User: The target is Cytochrome c oxidase assembly factor 4 homolog, mitochondrial, from Neoptera, a relative of proteins that help build respiratory complex IV.
Target sequence: MLDFWRKEEPKQDEDEDPVTRLMKQTGCLELHHEVQYCIAERKDWRLCQEEVKKFRSCMDAYNAKRKESLK
The binder is an antibody Fv, a heavy and a light variable domain.
Starting heavy and light sequences: VH: QVQLQQSGPEVVKPGASVKMSCKASGYTFTDYNMHWVRQKPGQGLDWIGYIDPFDGITDYDEKFKGKATLTSDTSTSTAYMELSSLRSEDTAVYYCARDGDDYLGLFAFSYWGQGTLVTVSS VL: DIVMTQSPDSLAVSLGERVTMNCKSSQSVRYSNGPIDYLAWYQQKPGQSPKLLIYWASFGSSGVPDRFSGSGSGTDFTLTISSVQAEDVAVYYCQQARSGLTFGGGTKLEIK

Computed backbone of the complex, before any changes:
């Protein structure tokens, strides 16, 4: 049985979504944020491909560094 | 041509455990999280949890903690899920699913395995 | 947990008709650090695995036909099929990942 009072205590002010939490670890959070704002501003993701490309390049570099550090 | 190939169906008795596999190909296995999703017969979808194959870190939905155990083997690009203490209500199709459409769709499942049917019959 | 409620439970339409279906979340599904809602839509044809159609409420997944579009924000979201085709017979699920990860109960689409 779960704690009754925990079910009634949402962590609204301090809750961080799992995507933001993972992006902080990569160093690509700002570029991920820029993709989001482009889509919100342009209302069409097809117009945001330069932002997507920059973000993808950042993630590729992160993953390459991550694999190198384990060697 | 990302592919997720799951192990075959299982028929087991109540109280047993089962370990199923999800073999990934067509992408770098350690770059993406692997998720698991349950679908009971005629019902919707329940997220079970994920594993990061890079470092083995896992996270589970609360109702599956203690029920499901996620592991992976990077040398074979295979993710595993073990379900313990099975009961009749655990009868379902279990999917593996990869998130991230070029890293953007984290926690949105771009590719799915074909599912593994687990039947728990008394 | 964020509860995802879909409506209608089922609908039947004629080929070529425009279809909308709705998804409502019990809380905002907005990212902590950005203006995008973490809302995805999936299609599951009978006997098949789910297929991702839309994420970020409106971002079309690779290879998904243009007749599928997503809209809405905050707690109210809509999937639209602009001209229904025979292969669109499926159950459609919405999904949030803002807090935990939960799916809606689904909307079944049939052709009259």
What does the binding site look like?

Reply: It is mostly helical, and numbering here runs sequentially along each chain. The target offers greasy patches (Val19, Leu22, Val35, Ile39, Val52, Phe55) among many charges: acidic Asp15, Glu16, Asp17 and Asp60, and basic Arg46, Arg56, Arg66 and Lys67. In the starting model, the heavy chain covers the Arg56 to Leu70 stretch and reaches Pro18 to Leu22, while the light chain covers Asp15 to Asp17 and the Gln36 to Trp45 region. Each structure, and each change in binding, is computed, not measured.

User: The first mutant is heavy Phe54Tyr + light Pro35Gln. What do those residues do?

Reply: Heavy Phe54, in CDR-H2, packs against target Arg66 and Leu70. Light Pro35, in CDR-L1, rests on target Gln36, Tyr37 and Ala40. The double mutant scores below the starting design, which remains the running best. Tyr54 keeps its packing and adds hydrogen bonds to Ser69 and the backbone of Arg66. Gln35 stays against Tyr37 and Ala40, but only its backbone now bonds to Gln36. The added bonds don't explain the loss, and the pair can't be separated here.

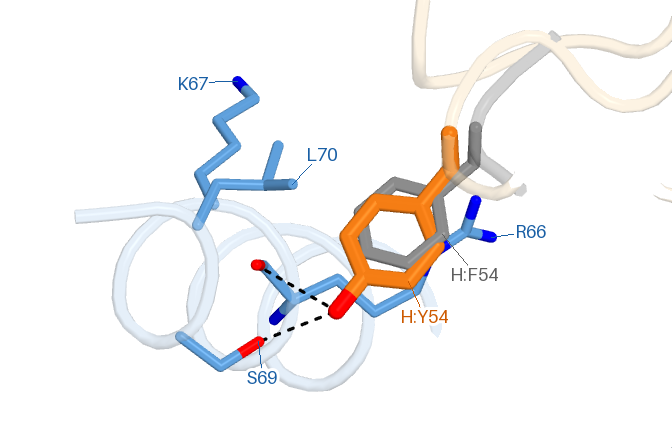
Heavy Phe54Tyr, with the old side chain in gray, the new one in orange and target Arg66, Lys67, Ser69 and Leu70 in blue. Throughout, dashed lines are the polar contacts of just the one model drawn; the discussion ignores those that don't recur across predictions.

User: What about heavy Leu104Phe, in CDR-H3?

Reply: Leu104 sits among target Val35, Val52 and Phe55, a greasy spot. With Phe there, the modelled interface deteriorates badly, so the starting design stays in front. The model can't place Phe104 with confidence. Perhaps the larger ring doesn't fit where Leu did.

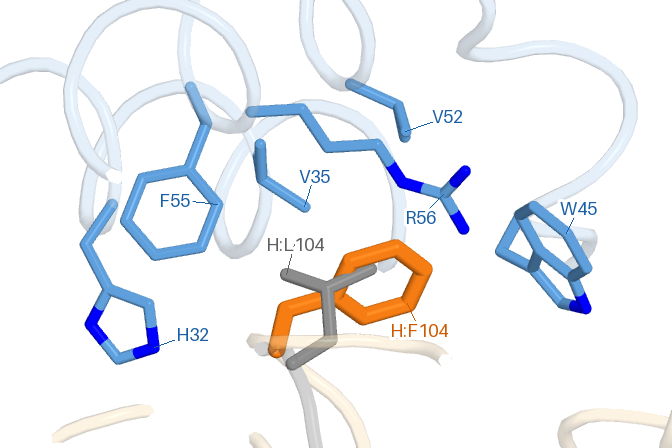
Heavy Leu104Phe beside target His32, Val35, Trp45, Val52, Phe55 and Arg56.

User: Now heavy Phe54Tyr returns, this time with light Pro35Tyr. The old contacts are the same as in the first mutant?

Reply: Yes: Phe54 on target Arg66 and Leu70, Pro35 on Gln36, Tyr37 and Ala40. This pair outperforms the starting design in silico and becomes the running best. Tyr54 keeps its packing and hydrogen-bonds to Ser69; Tyr35 packs on Gln36 and Tyr37. Light Ser32 also gains a bond to the backbone of Asp15. Since both pairs share Tyr54, the comparison favors Tyr over Gln at light 35, perhaps because an aromatic ring suits this surface. It doesn't show what Tyr54 contributes alone.

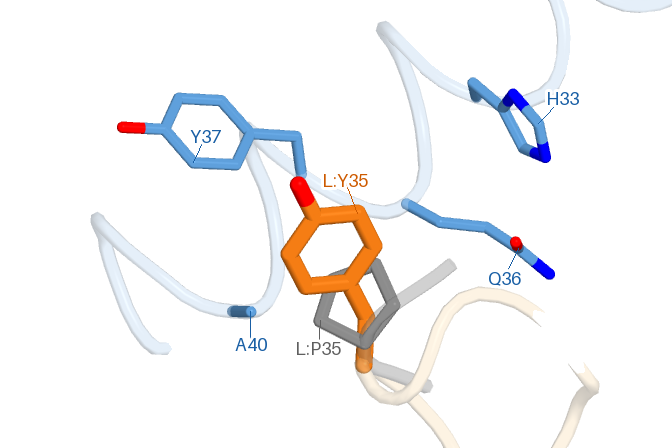
Light Pro35Tyr beside target His33, Gln36, Tyr37 and Ala40.

User: Next is heavy Phe107Tyr + light Ser32Leu, one in CDR-H3 and one in CDR-L1.

Reply: Phe107 packs on target Pro18, Val19 and Leu22. Ser32 hydrogen-bonds to the Asp17 side chain and to the backbones of Asp15 and Asp17, and its own backbone bonds to Asp17 too. Predicted binding is sharply reduced, and the running best is kept. Neither new side chain settles into a reliable position. Leu can't replace the hydrogen bonds of Ser, and Tyr brings a polar group to a greasy spot, but the blame can't be divided.

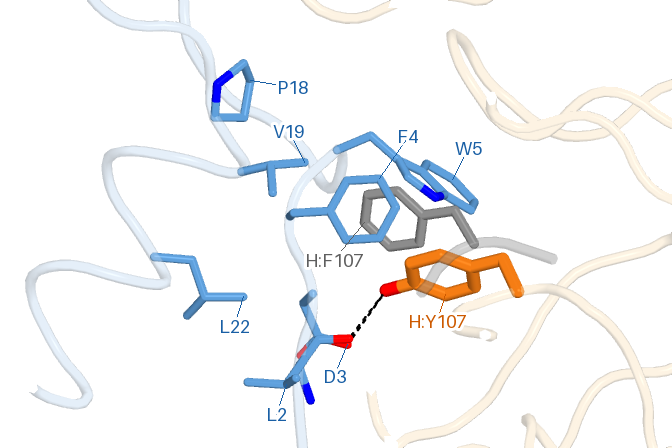
Heavy Phe107Tyr beside target Leu2, Asp3, Phe4, Trp5, Pro18, Val19 and Leu22.

User: And heavy Tyr54Arg + Tyr103Phe?

Reply: Tyr54 packs on target Arg66 and Leu70 and bonds to Ser69. Tyr103, in CDR-H3, packs on Phe55, Arg56, Met59 and Asp60, and hydrogen-bonds to Asp60. The mutant scores far below the running best, which stands. Arg54 still packs, and bonds to the backbone of Met1, but its positive charge lies close to that of Arg66. Phe103 keeps Phe55 and Met59 but loses the bond to Asp60. Either change could hurt, and this mutant can't say which does.

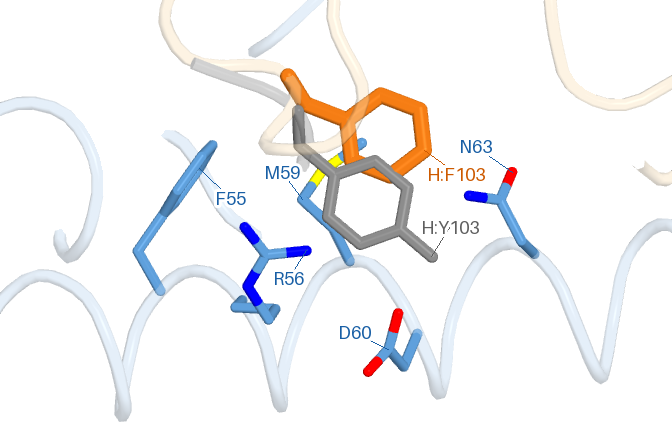
Heavy Tyr103Phe beside target Phe55, Arg56, Met59, Asp60 and Asn63.

User: Then heavy Asp31His, in CDR-H1. What does Asp31 touch?

Reply: It packs on target Asn63, in a neighborhood that also holds basic Arg66 and Lys67. The mutant underperforms in silico by a wide margin and is dropped. His31 still packs on Asn63, so the listed contacts don't account for the fall. One possibility is that a negative charge is useful near those basic residues.

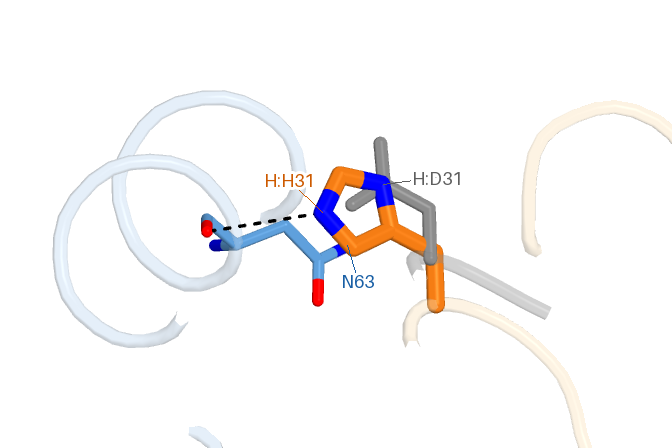
Heavy Asp31His beside target Asn63.

User: Heavy Tyr103Leu tests position 103 alone. Can a greasy, non-aromatic side chain stand in?

Reply: Tyr103 offers both a ring, against target Phe55, Arg56, Met59 and Asp60, and a hydrogen bond to Asp60. With Leu, predicted binding falls heavily, and the running best is unchanged. Leu103 has no dependable position in the model. It has neither the ring nor the polar group, which probably matters here.

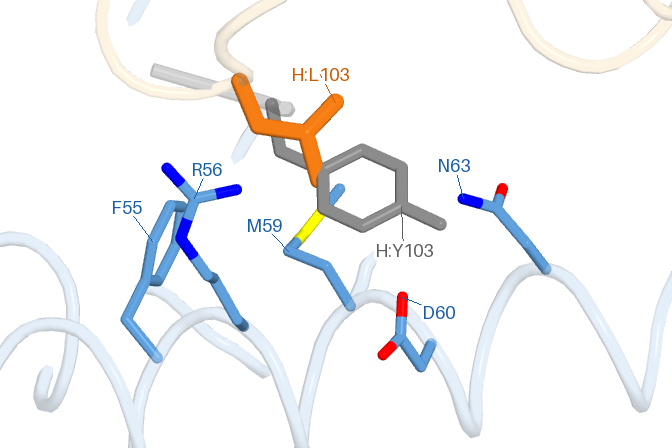
Heavy Tyr103Leu beside target Phe55, Arg56, Met59, Asp60 and Asn63.

User: Heavy Tyr54Asn, back in CDR-H2: smaller, but still polar?

Reply: Tyr54 packs on target Arg66 and Leu70 and bonds to Ser69. The Asn mutant scores below the running best, though not drastically, and isn't carried forward. Asn54 still touches Arg66 and Leu70 but drops the bond to Ser69. On the light chain, some contacts appear while Asn33 loses His33 and Gln36. A likely reason is that Asn is too small to give both the packing and the bond.

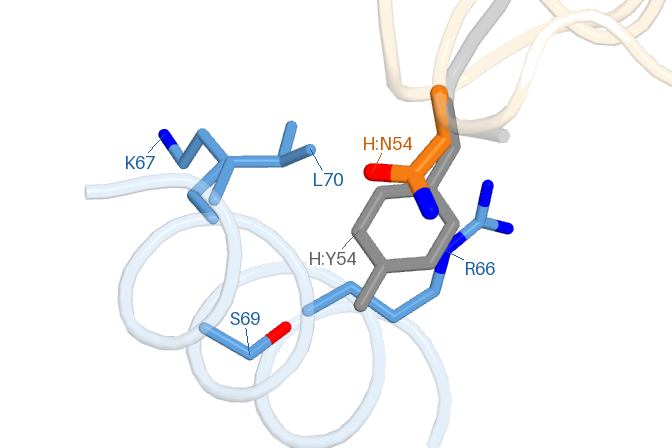
Heavy Tyr54Asn beside target Arg66, Lys67, Ser69 and Leu70.

User: Heavy Asp101Gln + Tyr103Asn changes two CDR-H3 residues. What is at stake?

Reply: The backbone of Asp101 hydrogen-bonds to target Arg56, and Tyr103 has its packing and its bond to Asp60. The modelled interface deteriorates severely, leaving the running best in place. Neither replacement is confidently positioned. Losing the ring at 103 probably contributes, as Leu failed there alone, but the share due to Asp101Gln is unknown.

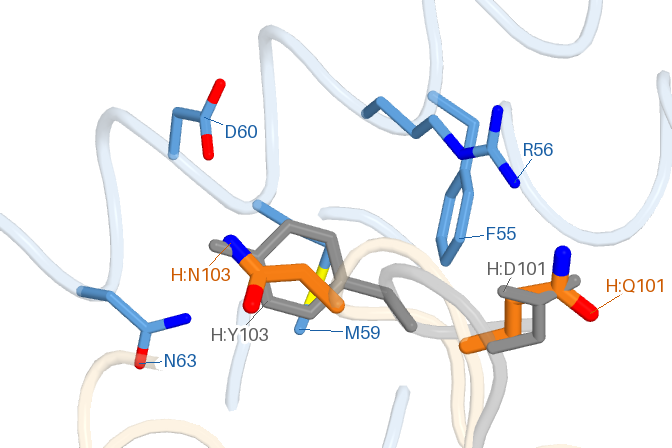
Heavy Tyr103Asn and Asp101Gln, laid onto the earlier design's pose, beside target Phe55, Arg56, Met59, Asp60 and Asn63.

User: Light Tyr31Gly removes a whole side chain from CDR-L1. What did Tyr31 touch?

Reply: It packs on target Val19 and Gln36. Without it, predicted binding is improved, and this mutant is the new running best. Gly31 makes only slight contact with Asp17. Nearby, light Tyr38 gains a hydrogen bond to Gln36, while Ser32 loses its bonds to the backbones of Asp15 and Asp17. The contacts don't clearly explain the gain; they suggest only that the bulky ring isn't needed.

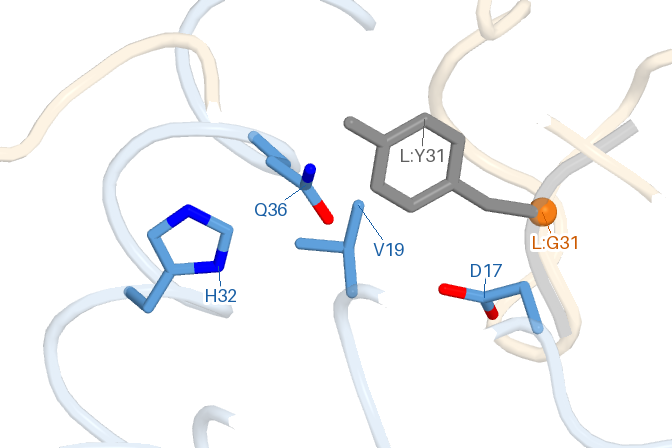
Light Tyr31Gly beside target Asp17, Val19, His32 and Gln36.

User: Heavy Asp31Glu keeps the charge that His removed. Does the extra length matter?

Reply: Asp31 packs on target Asn63, as before. Predicted binding is essentially unchanged, so the running best stays. Glu31 packs on Asn63 too. Set beside the His result, this fits the idea that the negative charge counts for more than the exact length.

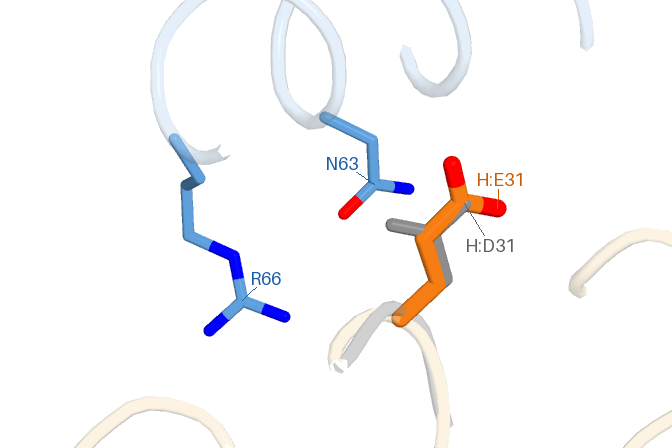
Heavy Asp31Glu beside target Asn63 and Arg66.

User: And heavy Leu106Ile, in CDR-H3?

Reply: Leu106 packs on target Val19, Leu22 and Met23. The mutant scores level with the running best and doesn't replace it. Ile106 touches the same three residues, as might be expected from a greasy side chain of equal size.

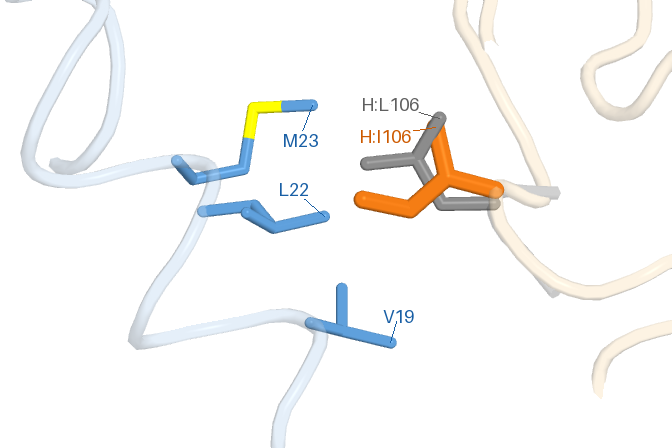
Heavy Leu106Ile beside target Val19, Leu22 and Met23.

User: Light Arg98Asp, in CDR-L3, reverses a charge. What is Arg98 doing?

Reply: It hydrogen-bonds to the backbone of target Asp15 and packs on Asp17. The mutant underperforms in silico, and Arg98 is retained. Asp98 sits near Asp17, like charge facing like, which probably disfavors it in this acidic stretch. Further off, the backbones of heavy Asp101 and Asp102 lose their bonds to Arg56, and light Tyr38 loses one to Asp17.

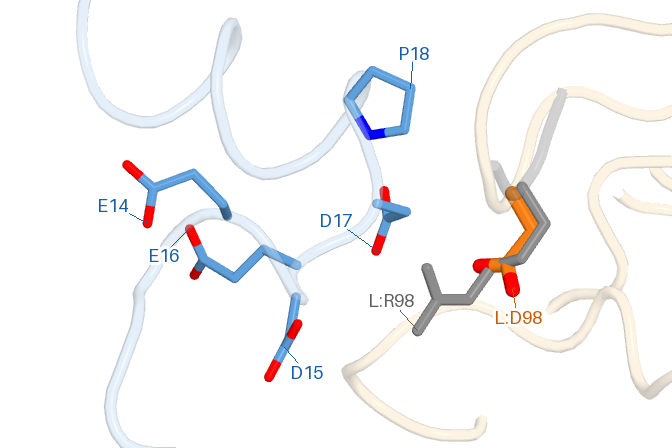
Light Arg98Asp beside target Glu14, Asp15, Glu16, Asp17 and Pro18.

User: Heavy Phe107Pro puts a compact residue at 107. What would it need to replace?

Reply: The packing of Phe107 on target Pro18, Val19 and Leu22. It doesn't: the modelled interface deteriorates greatly, and the running best holds. Pro107 keeps no lasting contact with the target, and neighboring Leu106 loses Val19, Leu22 and Met23 as well. Pro is probably too small to fill the place of the ring.

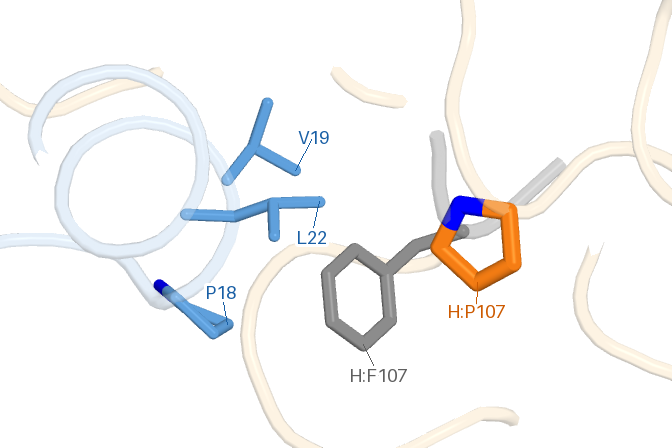
Heavy Phe107Pro beside target Pro18, Val19 and Leu22.

User: Heavy Asp102Arg is another charge reversal. What surrounds Asp102?

Reply: Asp102 forms a salt bridge with target Arg56, packs on it and bonds to it through its backbone, but also lies near acidic Asp60. Predicted binding is about the same with Arg, so the running best isn't displaced. Arg102 pairs with Asp60 instead and sits near Arg56, keeping the backbone bond and the packing. With both charges on hand, one salt bridge seems to make up for the other.

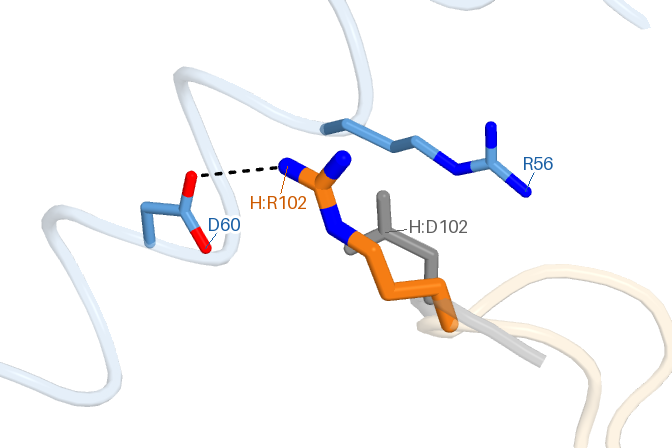
Heavy Asp102Arg beside target Arg56 and Asp60.

User: Light Ser32Arg + Tyr38Phe, both in CDR-L1?

Reply: Ser32 hydrogen-bonds to target Asp17 and Thr20, with a backbone bond to Asp17. Tyr38 bonds to Asp17 and Gln36 and packs on Asp17 and Val19. Together the mutations score below the running best, which is kept. Arg32 gains a salt bridge with Asp15, while Phe38 keeps the packing but can't hydrogen-bond. The lost bonds may outweigh the new salt bridge, though neither mutation can be singled out.

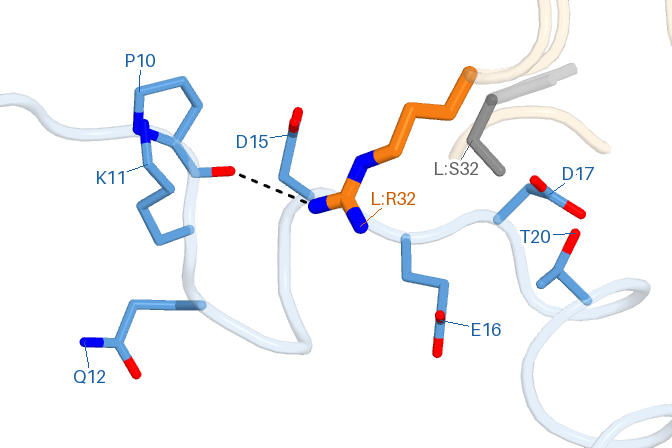
Light Ser32Arg beside target Pro10, Lys11, Gln12, Asp15, Glu16, Asp17 and Thr20.

User: Light Phe59Tyr, in CDR-L2, adds a hydroxyl. What does Phe59 touch?

Reply: Target Ile39 and Trp45, both by packing. The Tyr mutant outperforms its parent in silico and becomes the running best. Tyr59 holds both contacts and adds a hydrogen bond to Gln49, a plausible reason for the gain. The backbone of light Ser58 also bonds to Trp45, and heavy Tyr103 to Asn63.

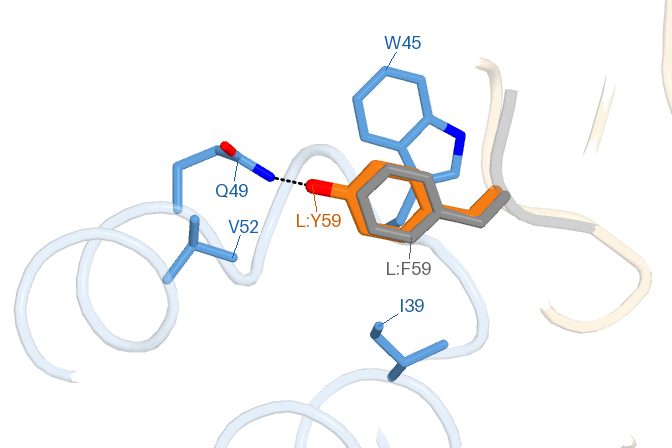
Light Phe59Tyr beside target Ile39, Trp45, Gln49 and Val52.

User: And light Ile36Val, in CDR-L1, trims a greasy side chain?

Reply: Ile36 packs on target Gln36 and Ile39. Predicted binding is practically unchanged, and the running best remains. Val36 keeps Gln36 but not Ile39, and heavy Tyr103 loses its bond to Asn63. These losses seem to cost little in the prediction.

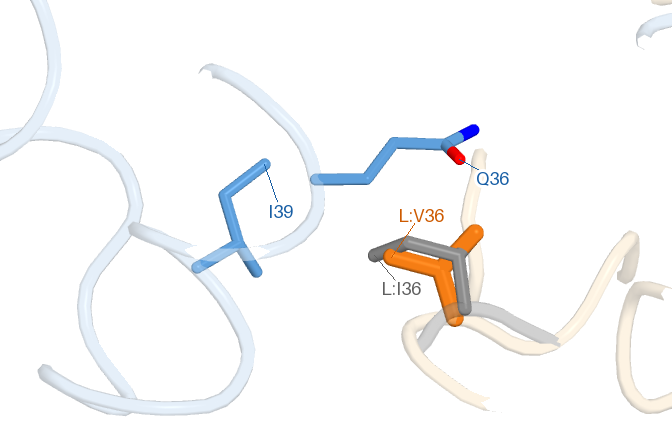
Light Ile36Val beside target Gln36 and Ile39.

User: Which design finishes on top?

Reply: The one carrying heavy Phe54Tyr and light Tyr31Gly, Pro35Tyr and Phe59Tyr. Its predicted binding is far better than that of the starting design, and its interface is modelled with confidence.
Final heavy and light sequences: VH: QVQLQQSGPEVVKPGASVKMSCKASGYTFTDYNMHWVRQKPGQGLDWIGYIDPYDGITDYDEKFKGKATLTSDTSTSTAYMELSSLRSEDTAVYYCARDGDDYLGLFAFSYWGQGTLVTVSS VL: DIVMTQSPDSLAVSLGERVTMNCKSSQSVRGSNGYIDYLAWYQQKPGQSPKLLIYWASYGSSGVPDRFSGSGSGTDFTLTISSVQAEDVAVYYCQQARSGLTFGGGTKLEIK

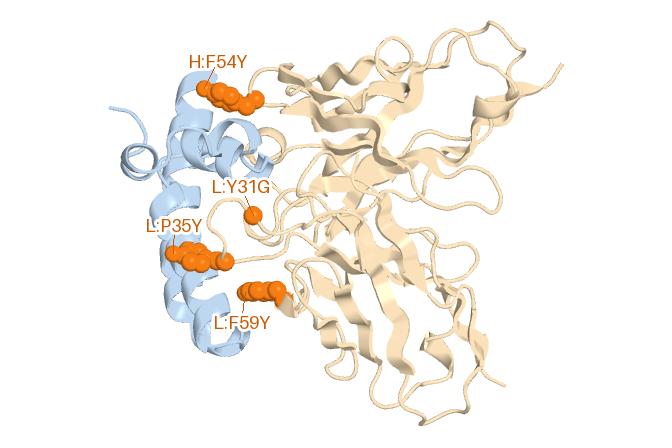
The whole final complex, with the target in pale blue, the binder in pale orange and the side chains that differ from the start as orange spheres.

User: So what does this target want from a binder?

Reply: The predictions favor a heavy chain anchored by CDR-H3. Position 103 wants Tyr, whose ring packs on target Phe55 and Met59 while its polar group reaches Asp60; Leu fails there alone, and Phe and Asn fail in pairs. Position 104 wants Leu rather than Phe. Position 107 wants Phe against Pro18 and Leu22: Pro fails alone, Tyr only in a pair. Position 106 accepts Leu or Ile.

Around Arg66, heavy 31 favors an acid, Asp or Glu, over His. Heavy 54 prefers Tyr to Asn, and Arg looks risky beside Arg66, though it was tried only in a pair. Heavy 102 tolerates either charge, because Arg56 and Asp60 are both within reach.

On the light chain, Tyr59 suits Ile39, Trp45 and Gln49, and Tyr35 does better than Gln near Gln36 and Tyr37. Position 31 is better as Gly than Tyr, and 36 takes Ile or Val. Facing Asp15 and Asp17, Arg98 is favored over an acid. Keeping Ser32 and Tyr38 is the cautious choice, since their replacements lost only in combination.

What to avoid, then, is like charge against like, small or non-aromatic side chains where a ring packs, and extra bulk at heavy 104. Whether any of these designs really binds remains unknown.